Nanobody substitutions against a Burkholderiaceae CdiI immunity protein domain

The starting design was a 118-residue nanobody (VHH), modelled against a CdiI immunity protein domain-containing protein from Burkholderiaceae. Nothing described here was made or tested in a laboratory; all structures and binding effects were computed.

Target sequence: MHPNESALNSPSEKEAGLNSDNLPWIHSFETYVDFISYVLLSAPDDFPYEDFLRDDQQMNLDKAFDELRNGLVFVETRVKGAEILSRLKSLLDDSFLAYQEGNESTAAHLLQDFEAAVLRASR

Starting design: QVKLEESGGGLVQAGGSLRLSCAASGRTSGISPMGWFRQTPGKERELVAAINGSGSSAHYADSVKGRFTISRDNAKSTVYLQMNSLKPEDTAVYYCAATDDSTRRAYWGPGTQVTVSS

In silico complex, binder last:
Amino acid sequence: MHPNESALNSPSEKEAGLNSDNLPWIHSFETYVDFISYVLLSAPDDFPYEDFLRDDQQMNLDKAFDELRNGLVFVETRVKGAEILSRLKSLLDDSFLAYQEGNESTAAHLLQDFEAAVLRASR
Amino acid sequence: QVKLEESGGGLVQAGGSLRLSCAASGRTSGISPMGWFRQTPGKERELVAAINGSGSSAHYADSVKGRFTISRDNAKSTVYLQMNSLKPEDTAVYYCAATDDSTRRAYWGPGTQVTVSS
């Protein structure tokens, strides 16, 4: 009997998304914040093409927002409550929806509000 | 590392024009998005314009569409913001930003003041 087997499959470690398919350059709070700015400059459809990636691995809006959601693991150790984390997720979802609807100015403002909230929560 | 330096800010009357420049130096060999952000006193920083690595695609905040044009000259590693029909609400510190293709990190210039008087 080995009751420790279930502990080896912690969902939070899988949700970090740190394998090669999830763009491995997000590995800290600081690189997460840099990635927010990268998305602001590239979204919705100007993400750089990377020669070392297959076409189905290229960064795009959907993957960028998946990485922003997954990267919250680097933020949640700094937030002071589940309510703040829930607000952060809502800002990401609202920004993503606005980009998909073609409301780029609104989407960028929401993502900038997200960045500001991340920086304030880390204090 | 990439170093960014803005120029072209200043004081201008409403209806006037300014052209901002941002020269990148250091390790500039990658194709990357670049852009302009601005921050007004008491408000959060906002994206003004962004341009892709080749310069073939640009995006603008709604408040500046039709008045501002972003462009780049990759031979000079420079991005420009032509600002026409300036309004007092365009008054802000304007920051150039760029991304590094290999690290997905953003780099910022020190900013340049634009002041539009009525």

Residues are numbered sequentially along each chain, not by an antibody scheme, and belong to the binder unless marked as the target's.

The nanobody sat with its loops and framework against a largely acidic surface. P33 in CDR1, F37 in the framework, A50 in CDR2 and T99 in CDR3 gathered around target L41, a helical residue. In CDR2, S57 and H59 hydrogen-bonded to an acidic target loop at D46. In CDR3, R104 and R105 formed salt bridges with target E50 and D34, respectively, while framework E44 paired with target R120. Each step was compared with the working design, the best one up to that point.

Step 1. For P33I/N52R, the predicted outcome was a large loss of affinity. P33 had rested against target L41, S42 and P48, and N52 in CDR2 against target D46. The variant could not be placed reliably on the target. Arginine might seem a natural partner for an aspartate, but both new side chains were larger and may have crowded the site. Their effects could not be separated.

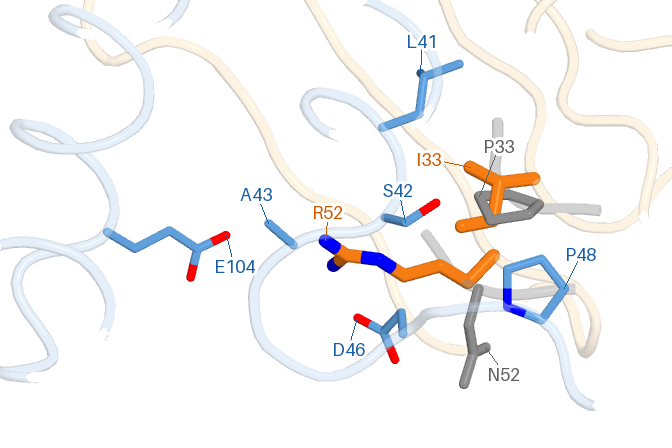
P33I/N52R near target L41, S42, D46 and P48, with old side chains in gray, new ones in orange and target residues in blue. Only one of the repeated predictions is pictured each time, with dashes for its possible hydrogen bonds; the text follows the consensus of the predictions, so the two can differ.

Step 2. The S102P variant probably bound the target about equally well. S102 in CDR3 had made no lasting contact, and proline only grazed target W25, E50 and F52. A little new packing elsewhere, including F37 on target S37, brought no predicted advantage, so the starting design was kept.

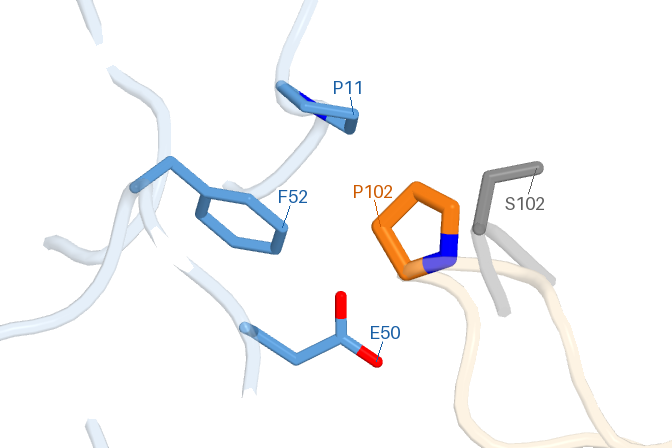
S102P with target P11, E50 and F52.

Step 3. With D101G, engagement with the target likely intensified greatly. D101 in CDR3 had lain at the edge of target P48 and E50, with its negative charge near the glutamate's. Glycine hydrogen-bonded to target E50 through its backbone, the backbone of S102 bonded to target W25, and P33 picked up target D46. Relief of charge repulsion was a plausible cause, although the acidic D100 now came close to target E50. This variant became the working design.

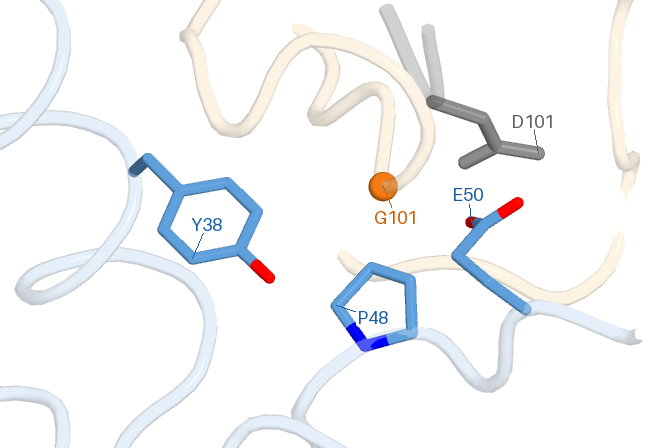
D101G with target Y38, P48 and E50.

Step 4. Per the model, binding after A97M moved sharply downward. A97, at the base of CDR3, had only brushed target L41. Methionine packed against target S37 and L41, but G101 and S102 lost their backbone hydrogen bonds to target E50. The added bulk may have pushed the rest of the loop out of position.

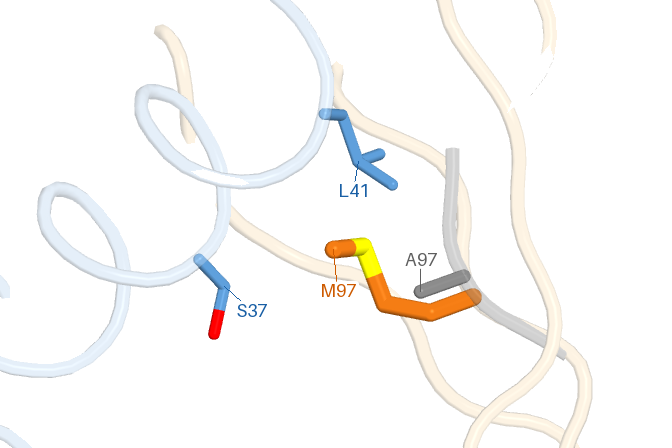
A97M with target S37 and L41.

Step 5. The predicted effect of G35F/N52L/S102I on binding was a large reduction. G35 in CDR1 had lain just within reach of target L41, and N52 against target D46. In the working design, S102 had made backbone hydrogen bonds to target W25 and E50 and packed on target F52. No dependable complex emerged with the three larger, hydrophobic residues. A phenyl ring may not have fitted where glycine sat, but no substitution was isolated.

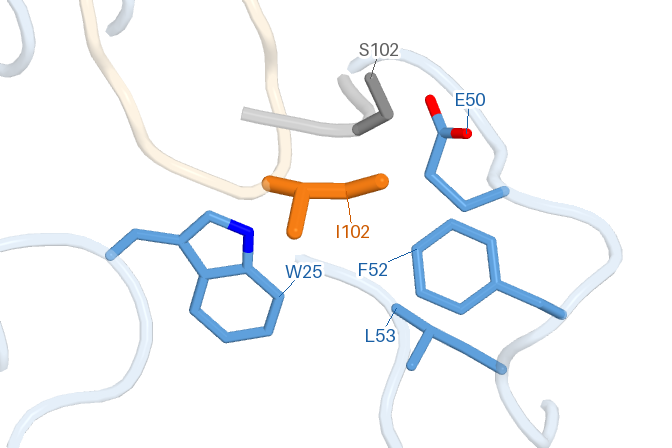
S102I, overlaid on the earlier design's pose, with target W25, E50, F52 and L53.

Step 6. For A97P, the prediction was a large loss of affinity. Proline touched target L41 as lightly as alanine had. Elsewhere, A50 came off target L41 and framework W108 came off target S37, though R105 gained a salt bridge with target D34. The local contact did not explain the result. Proline lacks a backbone NH and may have distorted the strand leading into CDR3.

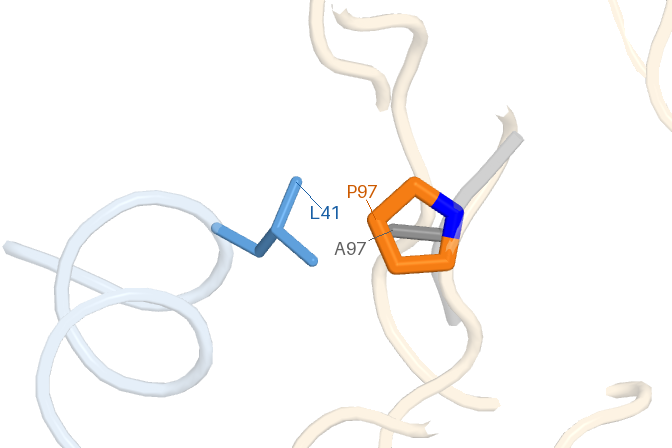
A97P with target L41.

Step 7. The G35E/N52Q variant probably bound the target much worse. It gave no trustworthy pose, leaving nothing to compare with the light touch of G35 on target L41 or the packing of N52 on target D46. Glutamate would have put a charge beside a hydrophobic leucine, and glutamine lengthened the amide side chain. Polar replacements at this pair of positions thus fared poorly, as the hydrophobic ones had, which suggested limited room at one or both.

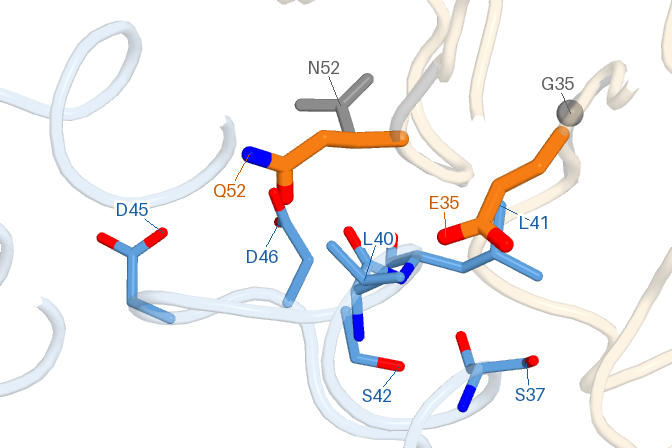
G35E/N52Q, overlaid on the earlier design's pose, with target S37, L40, L41, S42, D45 and D46.

Step 8. With G101N/R105L, engagement with the target likely faded markedly. Where glycine had bonded to target E50 through its backbone, asparagine also made a hydrogen bond and packed on target P48 and E50. Leucine kept the arginine's packing on target T31 and D34 and added target F35. The bond from S102 to target W25 disappeared, as did a salt bridge from E44 to target R123. Removing a positive charge beside target D34 may have been costly, but the asparagine could also have contributed.

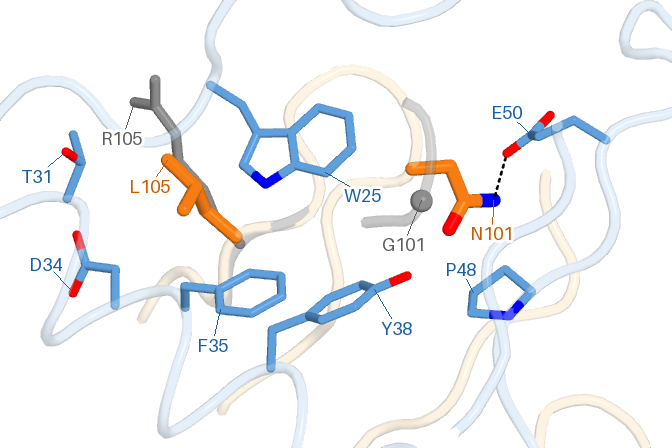
G101N/R105L with target T31, D34, F35, P48 and E50.

Step 9. Per the model, binding after P33H moved steeply downward. Proline had nestled among target L41, S42, D46 and P48, and with histidine no convincing pose was found. Since this was the only substitution, position 33 itself was sensitive. The imidazole ring was perhaps too large for the space.

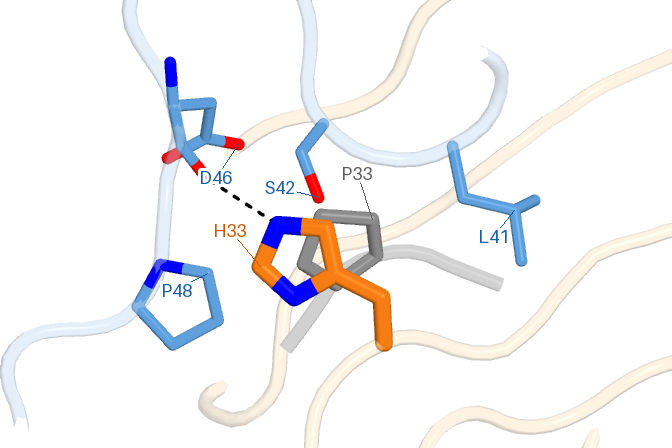
P33H with target L41, S42, D46 and P48.

Step 10. The predicted effect of G101A on binding was roughly neutral. Alanine packed on target P48 in place of glycine's backbone bond to target E50. The contacts from S102 to target W25 and from E44 to target R123 were lost, as in step 8, so they seemed dispensable. The benefit in step 3 therefore probably came from removing the aspartate more than from any property of glycine. The working design kept G101.

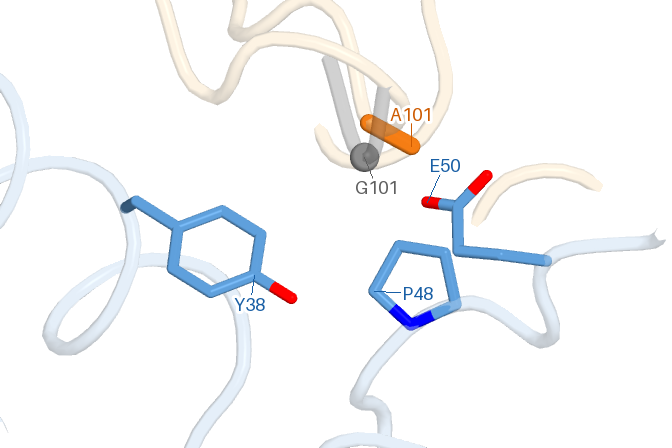
G101A with target Y38, P48 and E50.

Step 11. For H59Y/A106K, the predicted outcome was a large drop in affinity. In the working design, H59 had only skimmed target L40, while A106 in CDR3 had packed on target S37 and shared a backbone-to-backbone hydrogen bond with target D34. The variant had no reliable placement. Such a close approach to the helix may have left little room for lysine, though the tyrosine could equally have been responsible.

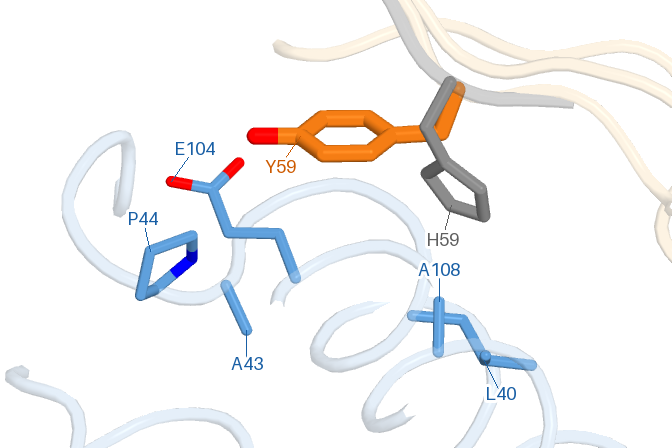
H59Y, overlaid on the earlier design's pose, with target L40, A43, P44, E104 and A108.

Step 12. The A98P/S102G/R105Y variant probably bound the target far less well. All three positions lay in CDR3: A98 at the fringe of target L41, S102 against target W25, E50 and F52, and R105 on target T31 and D34. The model could not settle on a complex. The variant stiffened the loop's base, loosened its middle and removed a positive charge, and any of these could have mattered.

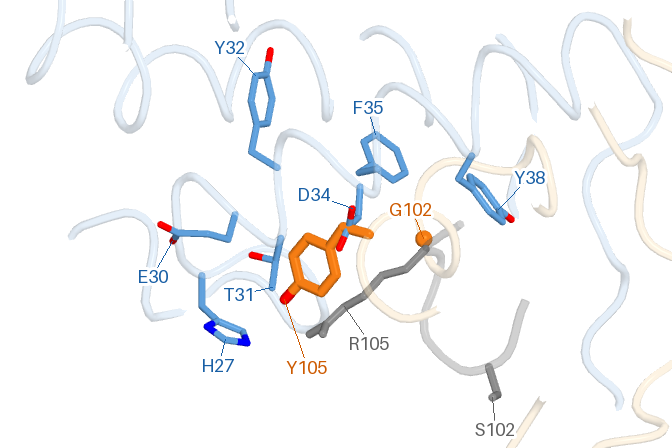
S102G/R105Y, overlaid on the earlier design's pose, with target E30, T31, D34, F35 and Y38.

Step 13. With A97W, engagement with the target likely faded severely. Alanine's slight contact with target L41 gave way to a variant with no credible pose. Together with the methionine and proline results, this suggested that position 97 needed a small residue that left the backbone undisturbed.

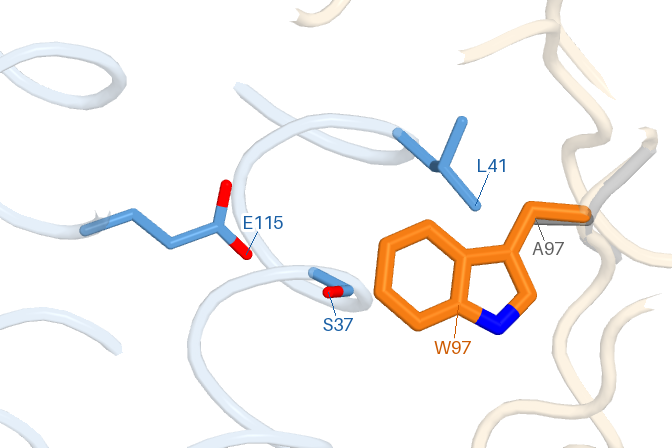
A97W with target S37, L41 and E115.

Step 14. Per the model, binding after A97G/G101Y moved upward. G97 stayed in light contact with target L41. Y101 replaced glycine's backbone bond to target E50 with broad packing on target W25, Y38, E50, F52, L53 and M59, a mostly aromatic and hydrophobic patch well suited to a ring. The pose shifted: S57 and H59 gained hydrogen bonds to target D46, while P33 left that residue and F37 left target L40. The tyrosine was a plausible contributor, but neither substitution was tested alone on this design. Both entered the working design.

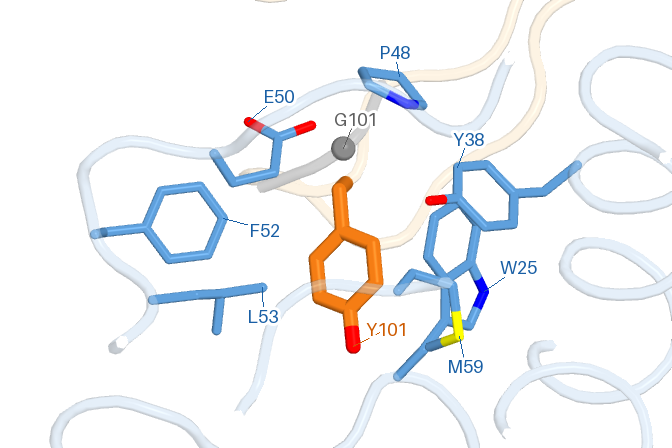
G101Y with target W25, Y38, E50, F52, L53 and M59.

Step 15. The predicted effect of P33H/H59N/R104I on binding was a large reduction. P33 had packed on target L41 and P48, and H59 had hydrogen-bonded to target D46 and E104. R104 had lain along target L23, P24 and W25, bonding to the backbone of the first two, which an isoleucine side chain cannot do. The variant yielded no dependable pose. P33H had been damaging alone in step 9, so little could be inferred about the other two substitutions.

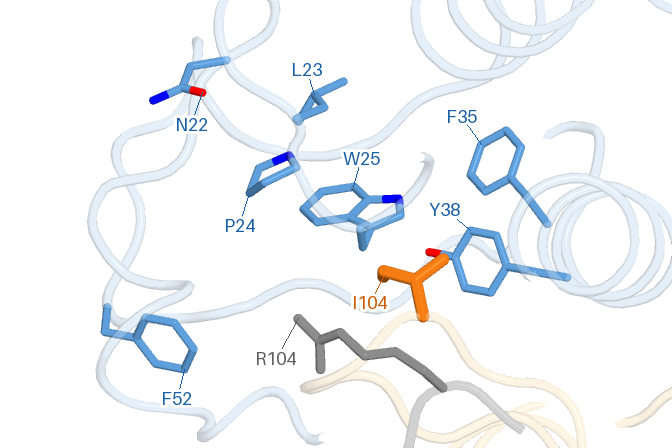
R104I with target L23, P24, W25 and F52.

Step 16. For P33N/T99W/Y101G, the predicted outcome was a gain of affinity. N33 kept proline's packing on target P48 and added hydrogen bonds to target S42 and the backbone of target L41 and D46. T99 had packed on target S37 and Y38, whereas W99 spread over target W25, D34 and Y38. G101 gave up the tyrosine's broad contacts and only brushed target E50 and F52. F37 regained target L40, while S102 left target F52 and R104 lost its bond to target P24. Tryptophan may have taken over part of the tyrosine's role while the compact amide satisfied nearby polar groups, but credit could not be divided. All three were carried forward.

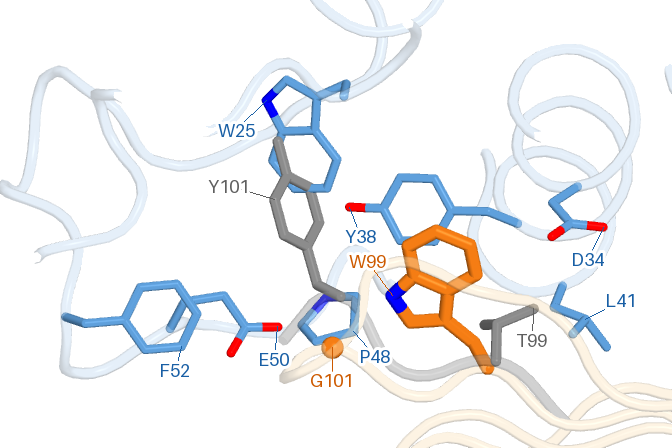
T99W/Y101G with target W25, D34, Y38, E50 and F52.

Step 17. The G35L/R104L variant probably bound the target much worse. L35 packed on target L41, which glycine had scarcely reached, but F37 lost its own contact there. L104 kept the arginine's packing on target W25 but lost both packing and the backbone hydrogen bond at target L23. Bonds from framework L47 to target Q112 and from H59 to target D45 also disappeared. Crowding around target L41, loss of the arginine, or both may have been responsible.

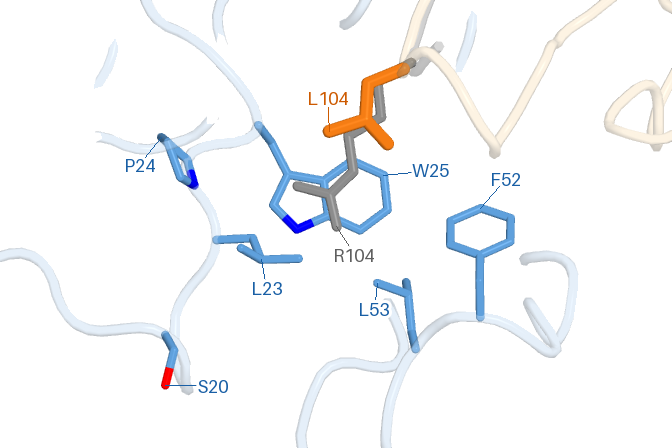
R104L with target L23, P24, W25 and F52.

The best design overall came from step 16 and differed from the start by P33N/A97G/T99W/D101G. Its interface was modelled with confidence, and it was predicted to bind far better than the starting design.

Final design: QVKLEESGGGLVQAGGSLRLSCAASGRTSGISNMGWFRQTPGKERELVAAINGSGSSAHYADSVKGRFTISRDNAKSTVYLQMNSLKPEDTAVYYCGAWDGSTRRAYWGPGTQVTVSS

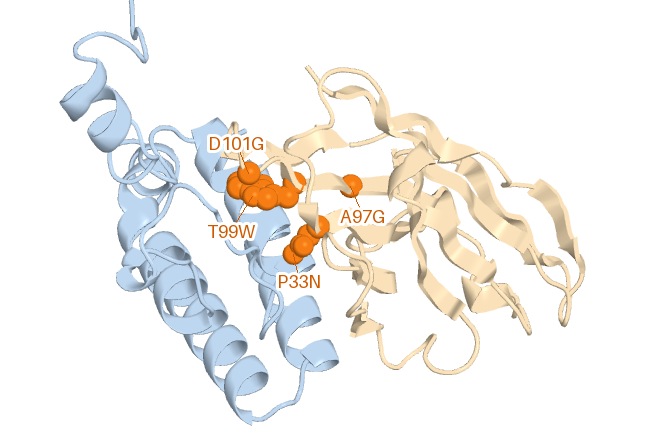
The final complex, with the target in pale blue, the binder in pale orange and the side chains that differ from the start as orange spheres.

The predictions favored a close fit around target L41, with F37 and A50 packing on it and a compact residue at position 33, either proline or a hydrogen-bonding asparagine. They also favored one aromatic side chain from CDR3, at position 99 or 101, against target W25 and Y38, although each was seen only alongside other substitutions. Position 101 did best uncharged beside target E50, and position 97 as alanine or glycine.

Polar contacts surrounded this core in the final model. N52, S57 and H59 met the target's acidic D45 and D46, R104 reached target L23 and W25, and R105 formed salt bridges with target E30 and D34. A106 bonded to target D34 through its backbone, and the framework added W108 on target S37 and E44 paired with target R120.

The clearest things to avoid were aspartate at position 101, histidine at 33, and bulk or proline at 97. Every variant that enlarged G35 or N52, or replaced H59, R104 or R105, was also predicted to bind much worse. Those changes always came in combination, so the predictions favored keeping these residues without showing that each was essential.